Engineer: The target is ribosomal large subunit pseudouridine synthase B, with this sequence: MPTLILFNKPYGVLSQFRSDDNNNFATLSDYFSDKSLRVAGRLDATSEGLLLLTADGQVNKALTHPPKANAGKKQGKTYWIQVEGDASDAQLQQLQTGVALKDGITLPAEVVRLSEAQIAEHIWQAPDKIAKRKVTTWLAITIFEGKNRQVRRMAAHVGLPCLRLIRMASSGFSLGNLEVGASTQIPLSPAHLKRLGVQPLSAATTTLQSRKKPRVLPPKSPQSKHPTSRRKQPLADSLKETAMRKQP

The starting minibinder is: KKKEEIIIIILIIIVIIIYKNGIISKEEARDLLDDLYDDYKEEYGDNPEVDMIMDYVERYLAR

The predicted pose of the binder on its target:
């Protein structure tokens, strides 16, 4: 049964295992030693929150490149963002209806204000590098697409400087109460796999491995070698980012 | 790599200067910065220093 790792990615950690030769940024290799794990939907280095990982190639493909049959289904990503100022209803409406970015008009999004109580209950202490402002607004934004830096760009476009961005949910999975820097592993049920459009691997593997006896293969046989191992993920060392925090 | 990091930071600063001098609009500045960032990331990958300056200039242009 394939598994999925939910990771609460800290600020400044790269969504990759490999580091560049000339940098000391923290990477996923600081948190996971399993070399078969692959990232399923990256986060920017300065973004926080839910990152999905799996060793299963079919699950990874379904999460990163959903099948066309599921393309019209809701696969929302929910972010909680902190912006400068007191966000107006007009700005929220612009985010909800769509903004014109260089790579297209954004799809309709769900946007609501979050209360201080919701933030206190669910959100951890801000990293030192997050700029502090006297007046800020927290918004929950759910988008149904994945343009590069989309939520930050949307916020900037409507006049809301984004101070902090946290992914709370993706692909039907949520961060919940997972502490920053922590991870949890969940087994993917047949219901999960069906929702993702993944054929149950155990049924396919059982058919290929247990029922078809090896045969001499004079005419081409389906018994030809099958790559049963998934692609190895490169592992890389990296050190935590130590860039100076800017104070206003 | 460190050289390329410095180069994109300089290019980002130039875009902001051109914007402040009225040569390009705010929207044009955003588009140029997004293009620079996308090209850098595609070729060199994630870099928190570049991400931090992009976050800063996006906030500046958002005001």
């Amino acid at each position: 049964m394939p598994t999925l790792i939910l990771f609460n990615k800290p600020y400044g950690v790269l969504s990759q295992f490999r580091s560049d030769d000339n940098n000391n940024f923290a990477t996923l290799s600081d948190y996971f030693s399993d070399k078969s794990l692959r990232v399923a939907g990256r986060l920017d280095a300065t973004s926080e929150g839910l990152l999905l990982l799996t060793a299963d190639g079919q699950v990874n493909k379904a999460l990163t490149h959903p099948p066309k049959a599921n393309a019209g289904k809701k696969q929302g990503k929910t972010y909680w963002i902190q912006v400068e100022g007191d966000a107006s209803d007009a700005q929220l409406q612009q985010l909800q209806t769509g903004v014109a970015l260089k790579d297209g008009i954004t799809l309709p999004a769900e946007v609501v204000r979050l209360s201080e109580a919701q933030i206190a209950e669910h959100i951890w202490q801000a990293p030192d590098k997050i700029a502090k402002r006297k007046v800020t607004t927290w918004l929950a934004i759910t988008i149904f697409e994945g343009k590069n830096r989309q939520v930050r760009r949307m916020a900037a476009h409507v006049g809301l400087p984004c101070l902090r961005l946290i992914r709370m949910a993706s692909s039907g999975f949520s961060l919940g109460n997972l502490e920053v820097g922590a991870s949890t592993q969940i087994p993917l049920s047949p219901a999960h796999l069906k929702r993702l459009g993944v054929q149950p691997l155990s049924a396919a593997t059982t058919t290929l491995q247990s029922r078809k006896k090896p045969r001499v293969l004079p005419p081409k046989s389906p018994q030809s070698k099958h790559p049963t191992s998934r692609r190895k993920q490169p592992l890389a060392d990296s050190l935590k980012e130590t860039a100076m925090r800017k104070q206003p | 790599k460190k050289k390329e990091e410095i180069i994109i930071i300089i290019l980002i600063i130039i875009v902001i200067i051109i914007y402040k001098n009225g040569i390009i609009s705010k929207e044009e500045a955003r588009d140029l910065l997004d293009d620079l960032y996308d090209d850098y990331k595609e070729e060199y990958g994630d870099n928190p220093e570049v991400d931090m300056i992009m976050d800063y200039v996006e906030r500046y242009l958002a005001r």

Analyst: Every structure and binding change here is a computer prediction rather than a measurement.

Engineer: Would you expect R30L+N47L+A62T+R63E to loosen the binder's hold?

Analyst: Yes, the predicted hold is far looser. Reversing the charge at the binder's last residue, R63, trades a salt bridge with target E84 for one with target R133. Binder L30 rests against target A156 and H157 but cannot make arginine's hydrogen bond to the A156 backbone. The binder also shifts, so no single mutation can be blamed.

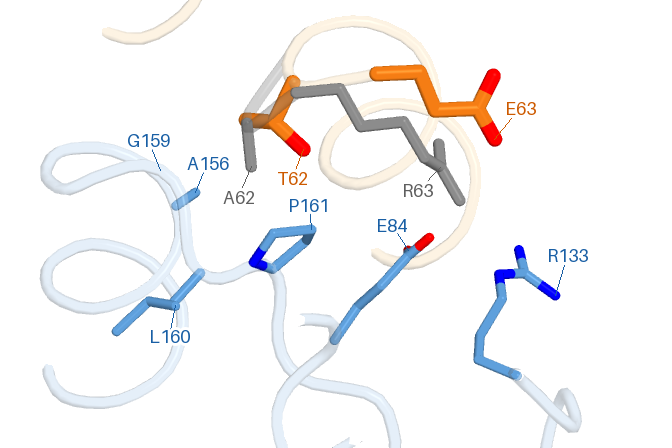
A62T and R63E near target E84, R133, A156 and P161, with old side chains gray, new ones orange and target residues blue. The close-ups each come from a single predicted structure, whose polar contacts are dashed; some don't hold up in repeat predictions, and the text doesn't count them.

Engineer: Describe the binding consequence of D34Q+D35R+K41R+A62D.

Analyst: Decline, and the model makes it a steep one, with no reliable placement for the binder. In the starting design, D34 and D35 on helix 2 pair with target R153 and K102. Removing both acids and putting arginine beside that lysine plausibly spoils the charge match.

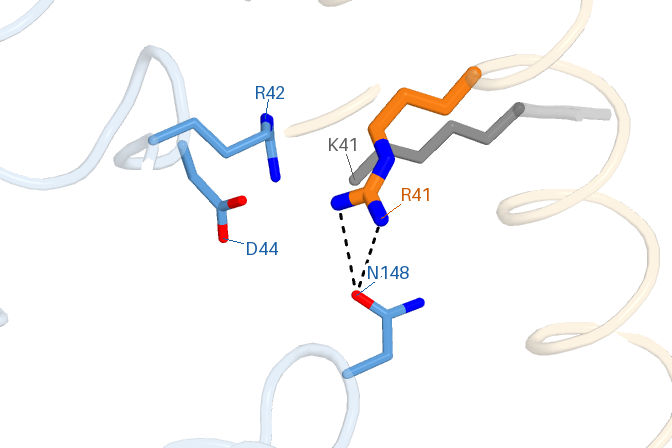
K41R with target R42, D44 and N148.

Engineer: Is D38E+Y44L a stronger binder, a weaker binder, or no change?

Analyst: A much weaker binder, by prediction. The longer acid at binder position 38 keeps the salt bridge to target K102 but loses the hydrogen bond to target N148. Binder position 44 makes no lasting target contact either way, so any effect there is presumably indirect.

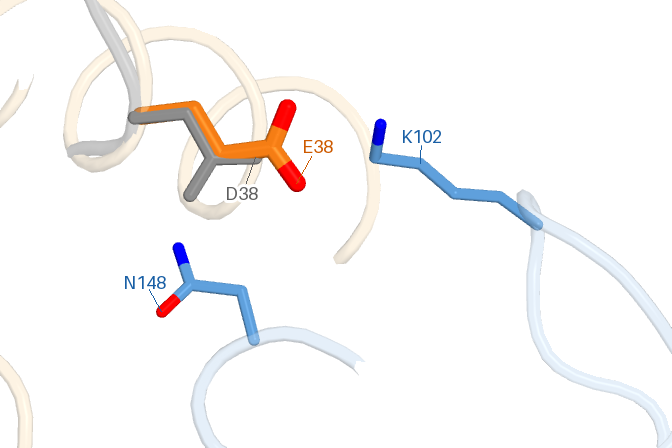
D38E with target K102 and N148.

Engineer: True or false: D34Q+D51R+R59L+R63N would outperform the working design.

Analyst: False, it is predicted to fall far behind. The binder shifts and gives up salt bridges to target R153 and E84. Its R51 brings positive charge near target R149, while its L59 keeps contact with target L163 but leaves P161 and C162. Any of these could contribute.

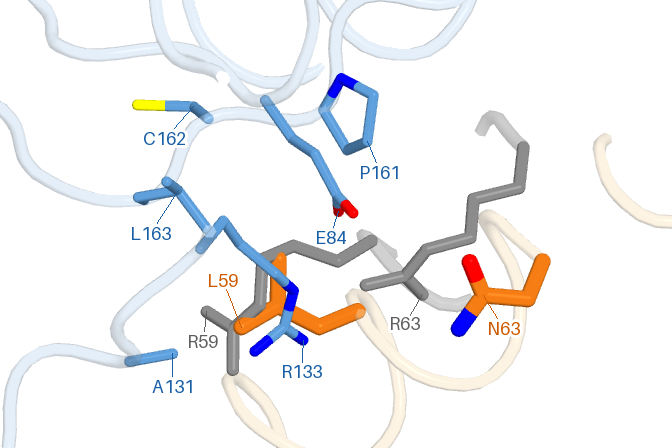
R59L and R63N with target E84, R133, P161, C162 and L163.

Engineer: Does M52L+E58D improve complementarity with the target?

Analyst: No, predicted binding is about the same. On helix 3, L52 settles against target F25 and T46, where methionine only grazed the surface, and the shorter D58 still pairs with target R149. Small packing losses elsewhere may offset any gain. The starting sequence remains the working design.

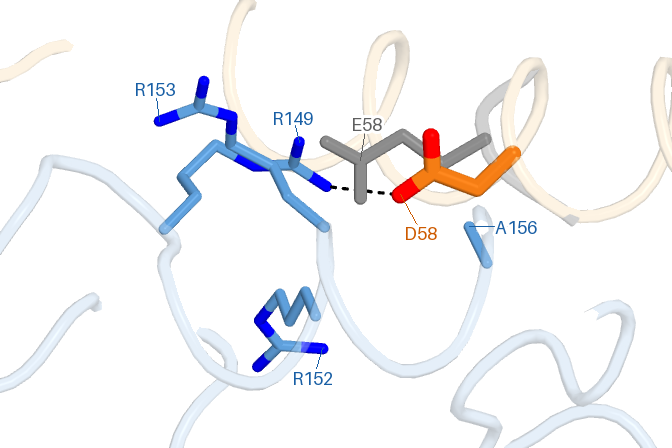
E58D with target R149, R152, R153 and A156.

Engineer: In short, what is the expected effect of K41D+M52L?

Analyst: It is expected to enhance binding, and this variant becomes the working design. Binder K41 bonded with target D44 and N148 but sat beside the like-charged target R42. Aspartate gives up those bonds and forms a salt bridge with R42 instead. Binder L52 lies against target T46. Since M52L also appeared in the previous tie, the charge reversal is the likelier cause, though it is not tested alone.

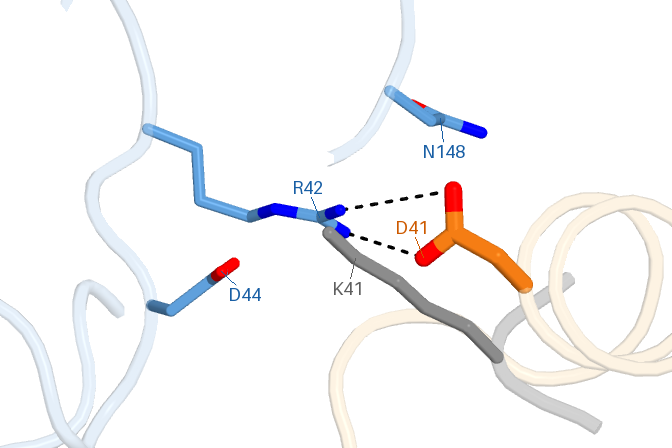
K41D with target R42, D44 and N148.

Engineer: Would you expect D35S+Y37S+D38E+E58D to loosen the hold?

Analyst: Yes, it loosens greatly in the model. Binder positions 35 and 38 both lose their salt bridges to target K102, and serine is too small to cover target N148 and R149 as Y37 did. The binder moves, and its D41 separates from target R42. Its D58 still pairs with R149, so the trouble probably lies on helix 2.

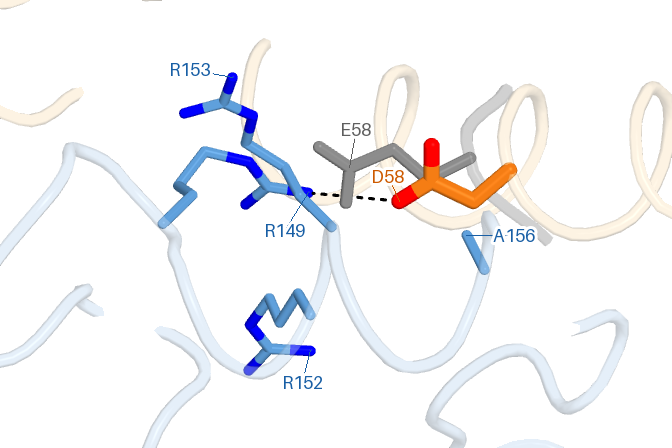
E58D with target R149, R152, R153 and A156.

Engineer: Give me a verdict on what G45Y+A62R does to binding.

Analyst: Decline, predicted to be severe, and the model cannot settle on a complex. Binder A62 fitted against target A156 and P161, where arginine may be too bulky. Binder G45 only brushed target R42, but glycine allows backbone angles that tyrosine disfavors, which could matter in this loop.

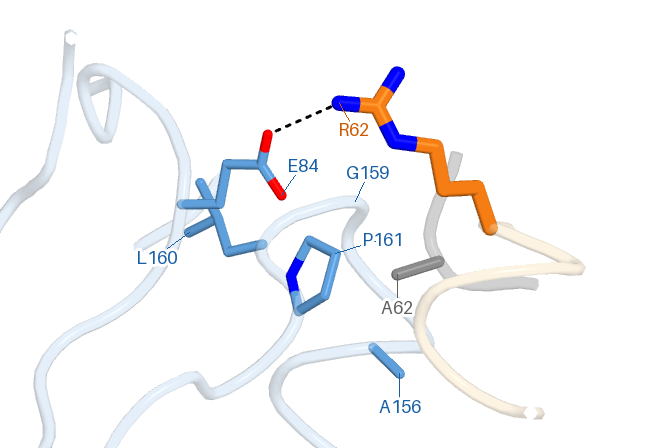
A62R with target E84, A156, G159, L160 and P161.

Engineer: Sort E49Y+D51H: stronger binder, weaker binder, or no change?

Analyst: Weaker binder, the model says. Binder Y49 gains packing against target F25. Binder H51 hydrogen-bonds to target R149, but gives up aspartate's salt bridge to it and its bond to the target's A45 backbone. The binder shifts, and its R30 loses contacts with target A156 and H157, so the new packing apparently does not cover the cost.

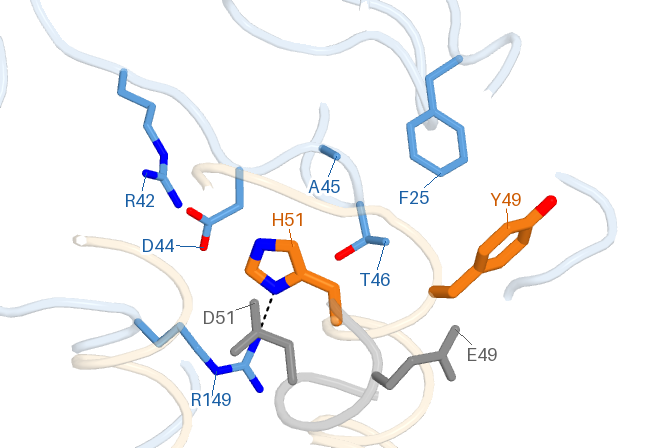
D51H and E49Y with target F25, D44, A45, T46 and R149.

Engineer: True or false: P48V+E58I would beat the working design.

Analyst: False, its predicted binding is much poorer. Binder P48, at the start of helix 3, lay against target L14 and F25, while valine reaches only F25. Isoleucine at binder position 58 cannot keep the salt bridge to target R149. Both changes remove an interaction, and the binder repositions.

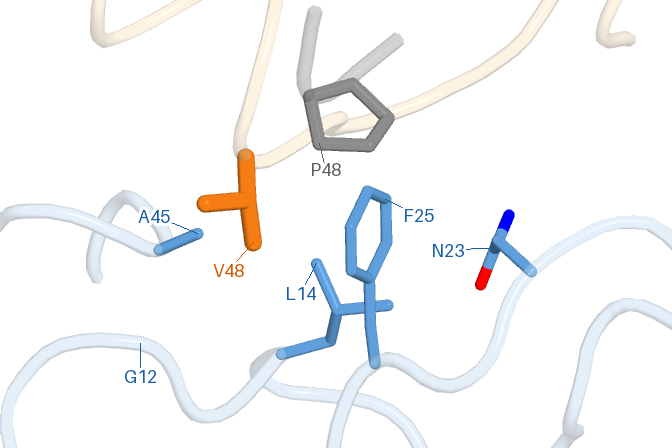
P48V with target G12, L14, F25 and A45.

Engineer: Does D31L+Y37L+D38A+D46N improve the fit at the interface?

Analyst: No, predicted binding worsens sharply, and no dependable arrangement emerges. The variant removes three acids that lay by target K102 or R42, along with the ring that covered target N148 and R149. Losing so much negative charge against a basic surface is a plausible cause.

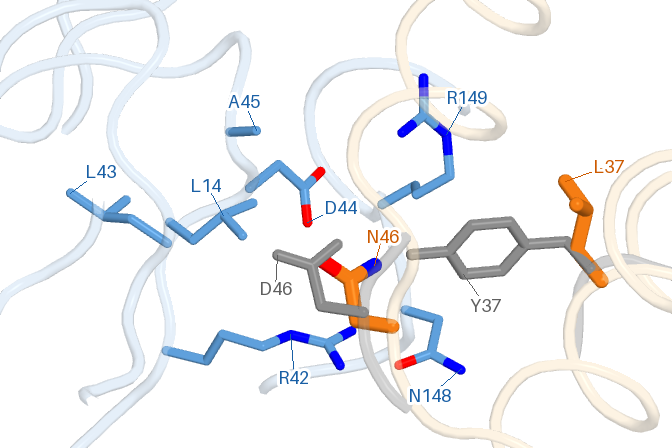
D46N and Y37L, laid onto the working design's pose, with target R42, D44, N148 and R149.

Engineer: Briefly, what should I expect from K1S+D41Y+P48L+L52E?

Analyst: It is expected to diminish binding greatly, leaving the binder's position uncertain. D41Y removes the acid paired with target R42, and P48L replaces the proline seated on target L14 and F25. Binder K1 had no regular target contact, and L52 lay against target T46. Without a trustworthy structure, the individual effects cannot be separated.

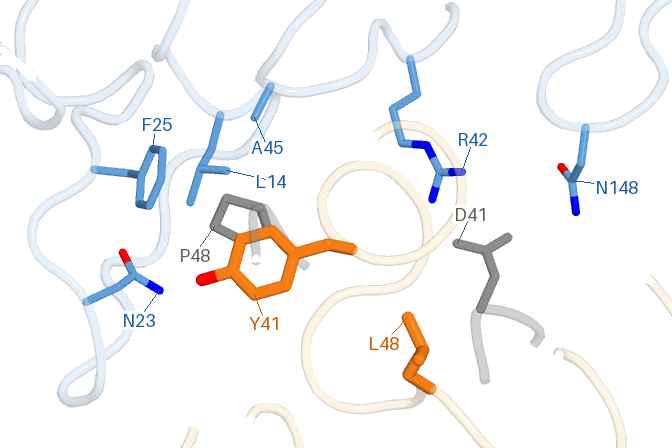
P48L and D41Y, laid onto the working design's pose, with target L14, F25, R42 and N148.

Engineer: Would you expect R30F+D31N+L52E+D55N to loosen the hold?

Analyst: No, it is predicted to tighten it, and this becomes the working design. Binder E52 still touches target T46 and adds a hydrogen bond to Y11 and a salt bridge to K129. Binder N55 gives up salt bridges to target R149 and R152, but hydrogen-bonds to T46 and R149. Binder F30 packs against target A156 and H157 without arginine's backbone bond, and N31 stays on target K102.

The new E52 contacts are an appealing explanation, but L52E was also in the previous variant, so its company evidently matters and the credit belongs to the set.

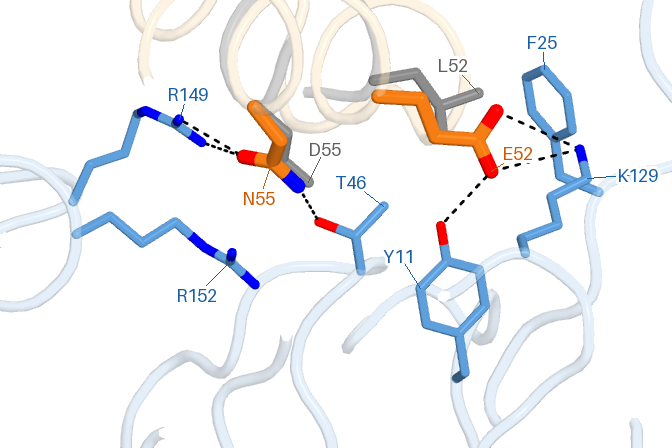
D55N and L52E with target Y11, T46, K129, R149 and R152.

Engineer: What does D35E+D38E+D46P+A62F do to binding?

Analyst: Decline, a large one by prediction. Proline at binder position 46 loses the salt bridge to target R42 and the hydrogen bond to the target's A45 backbone. Binder E38 pairs with target K102 in place of position 35, but drops the bond to target N148. The bulky binder F62 still touches target A156 and P161, though it may contribute to the shift in the binder's position.

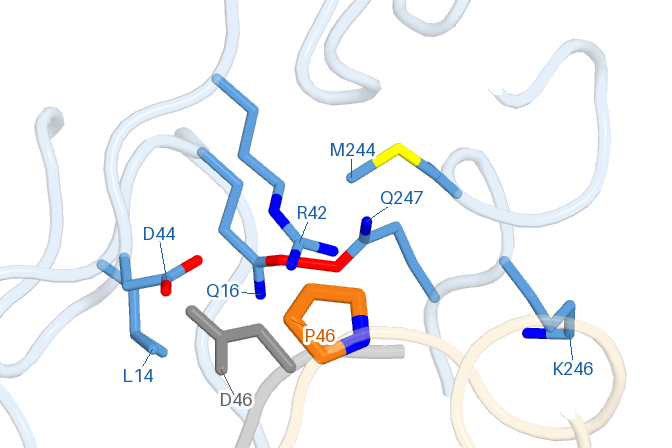
D46P with target L14, Q16, R42 and D44.

Engineer: Where does K2D+E58D go: stronger, weaker, or no change?

Analyst: No appreciable change is predicted, and the working design stays. Binder D58 again keeps the salt bridge to target R149 and touches A156, suggesting that either acid serves. Binder D2 comes near the like-charged target D20, with no evident net cost.

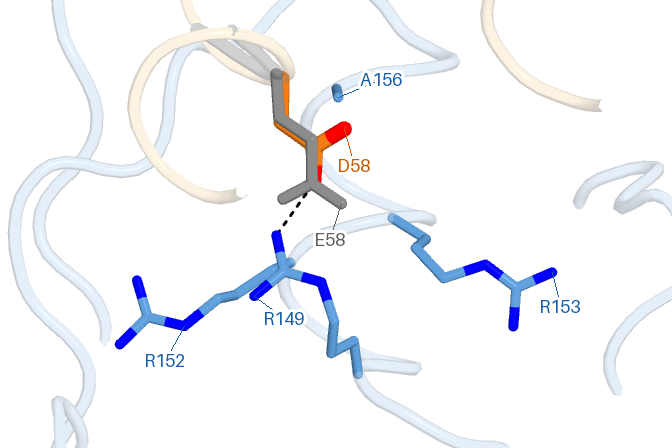
E58D with target R149, R152, R153 and A156.

Engineer: Which design is best overall?

Analyst: The one carrying R30F+D31N+K41D+M52E+D55N, which is predicted to bind far better than the start and has a confidently modelled interface. Its sequence is: KKKEEIIIIILIIIVIIIYKNGIISKEEAFNLLDDLYDDYDEEYGDNPEVDEIMNYVERYLAR

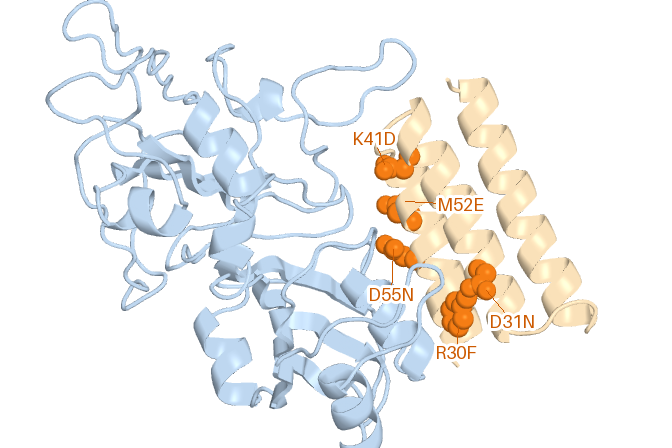
The whole final complex, with the target pale blue, the binder pale orange and side chains that differ from the start as orange spheres.

Engineer: What does this target want from a binder?

Analyst: The predictions favor acids placed against its basic residues. Binder D34 meets target R153, D35 meets K102, D41 and D46 meet R42, E52 meets K129, and either acid at 58 meets R149. More negative charge is not always favored, since the best design has asparagine at 31 and 55, and its R63 pairs with target E84.

They also favor short hydrogen-bonding side chains, with binder D38 at target N148, D51 at the A45 backbone and N55 at T46. Packing comes from binder F30 on target A156 and H157, Y37 on R149, P48 on L14 and F25, and R59 and the small A62 around P161.

The predictions argue against enlarging binder A62, lengthening D38, replacing Y37, P48 or D51, or removing several acids from helix 2 and the following loop at once. Those changes always came with other mutations, so they are warnings drawn from patterns rather than isolated effects.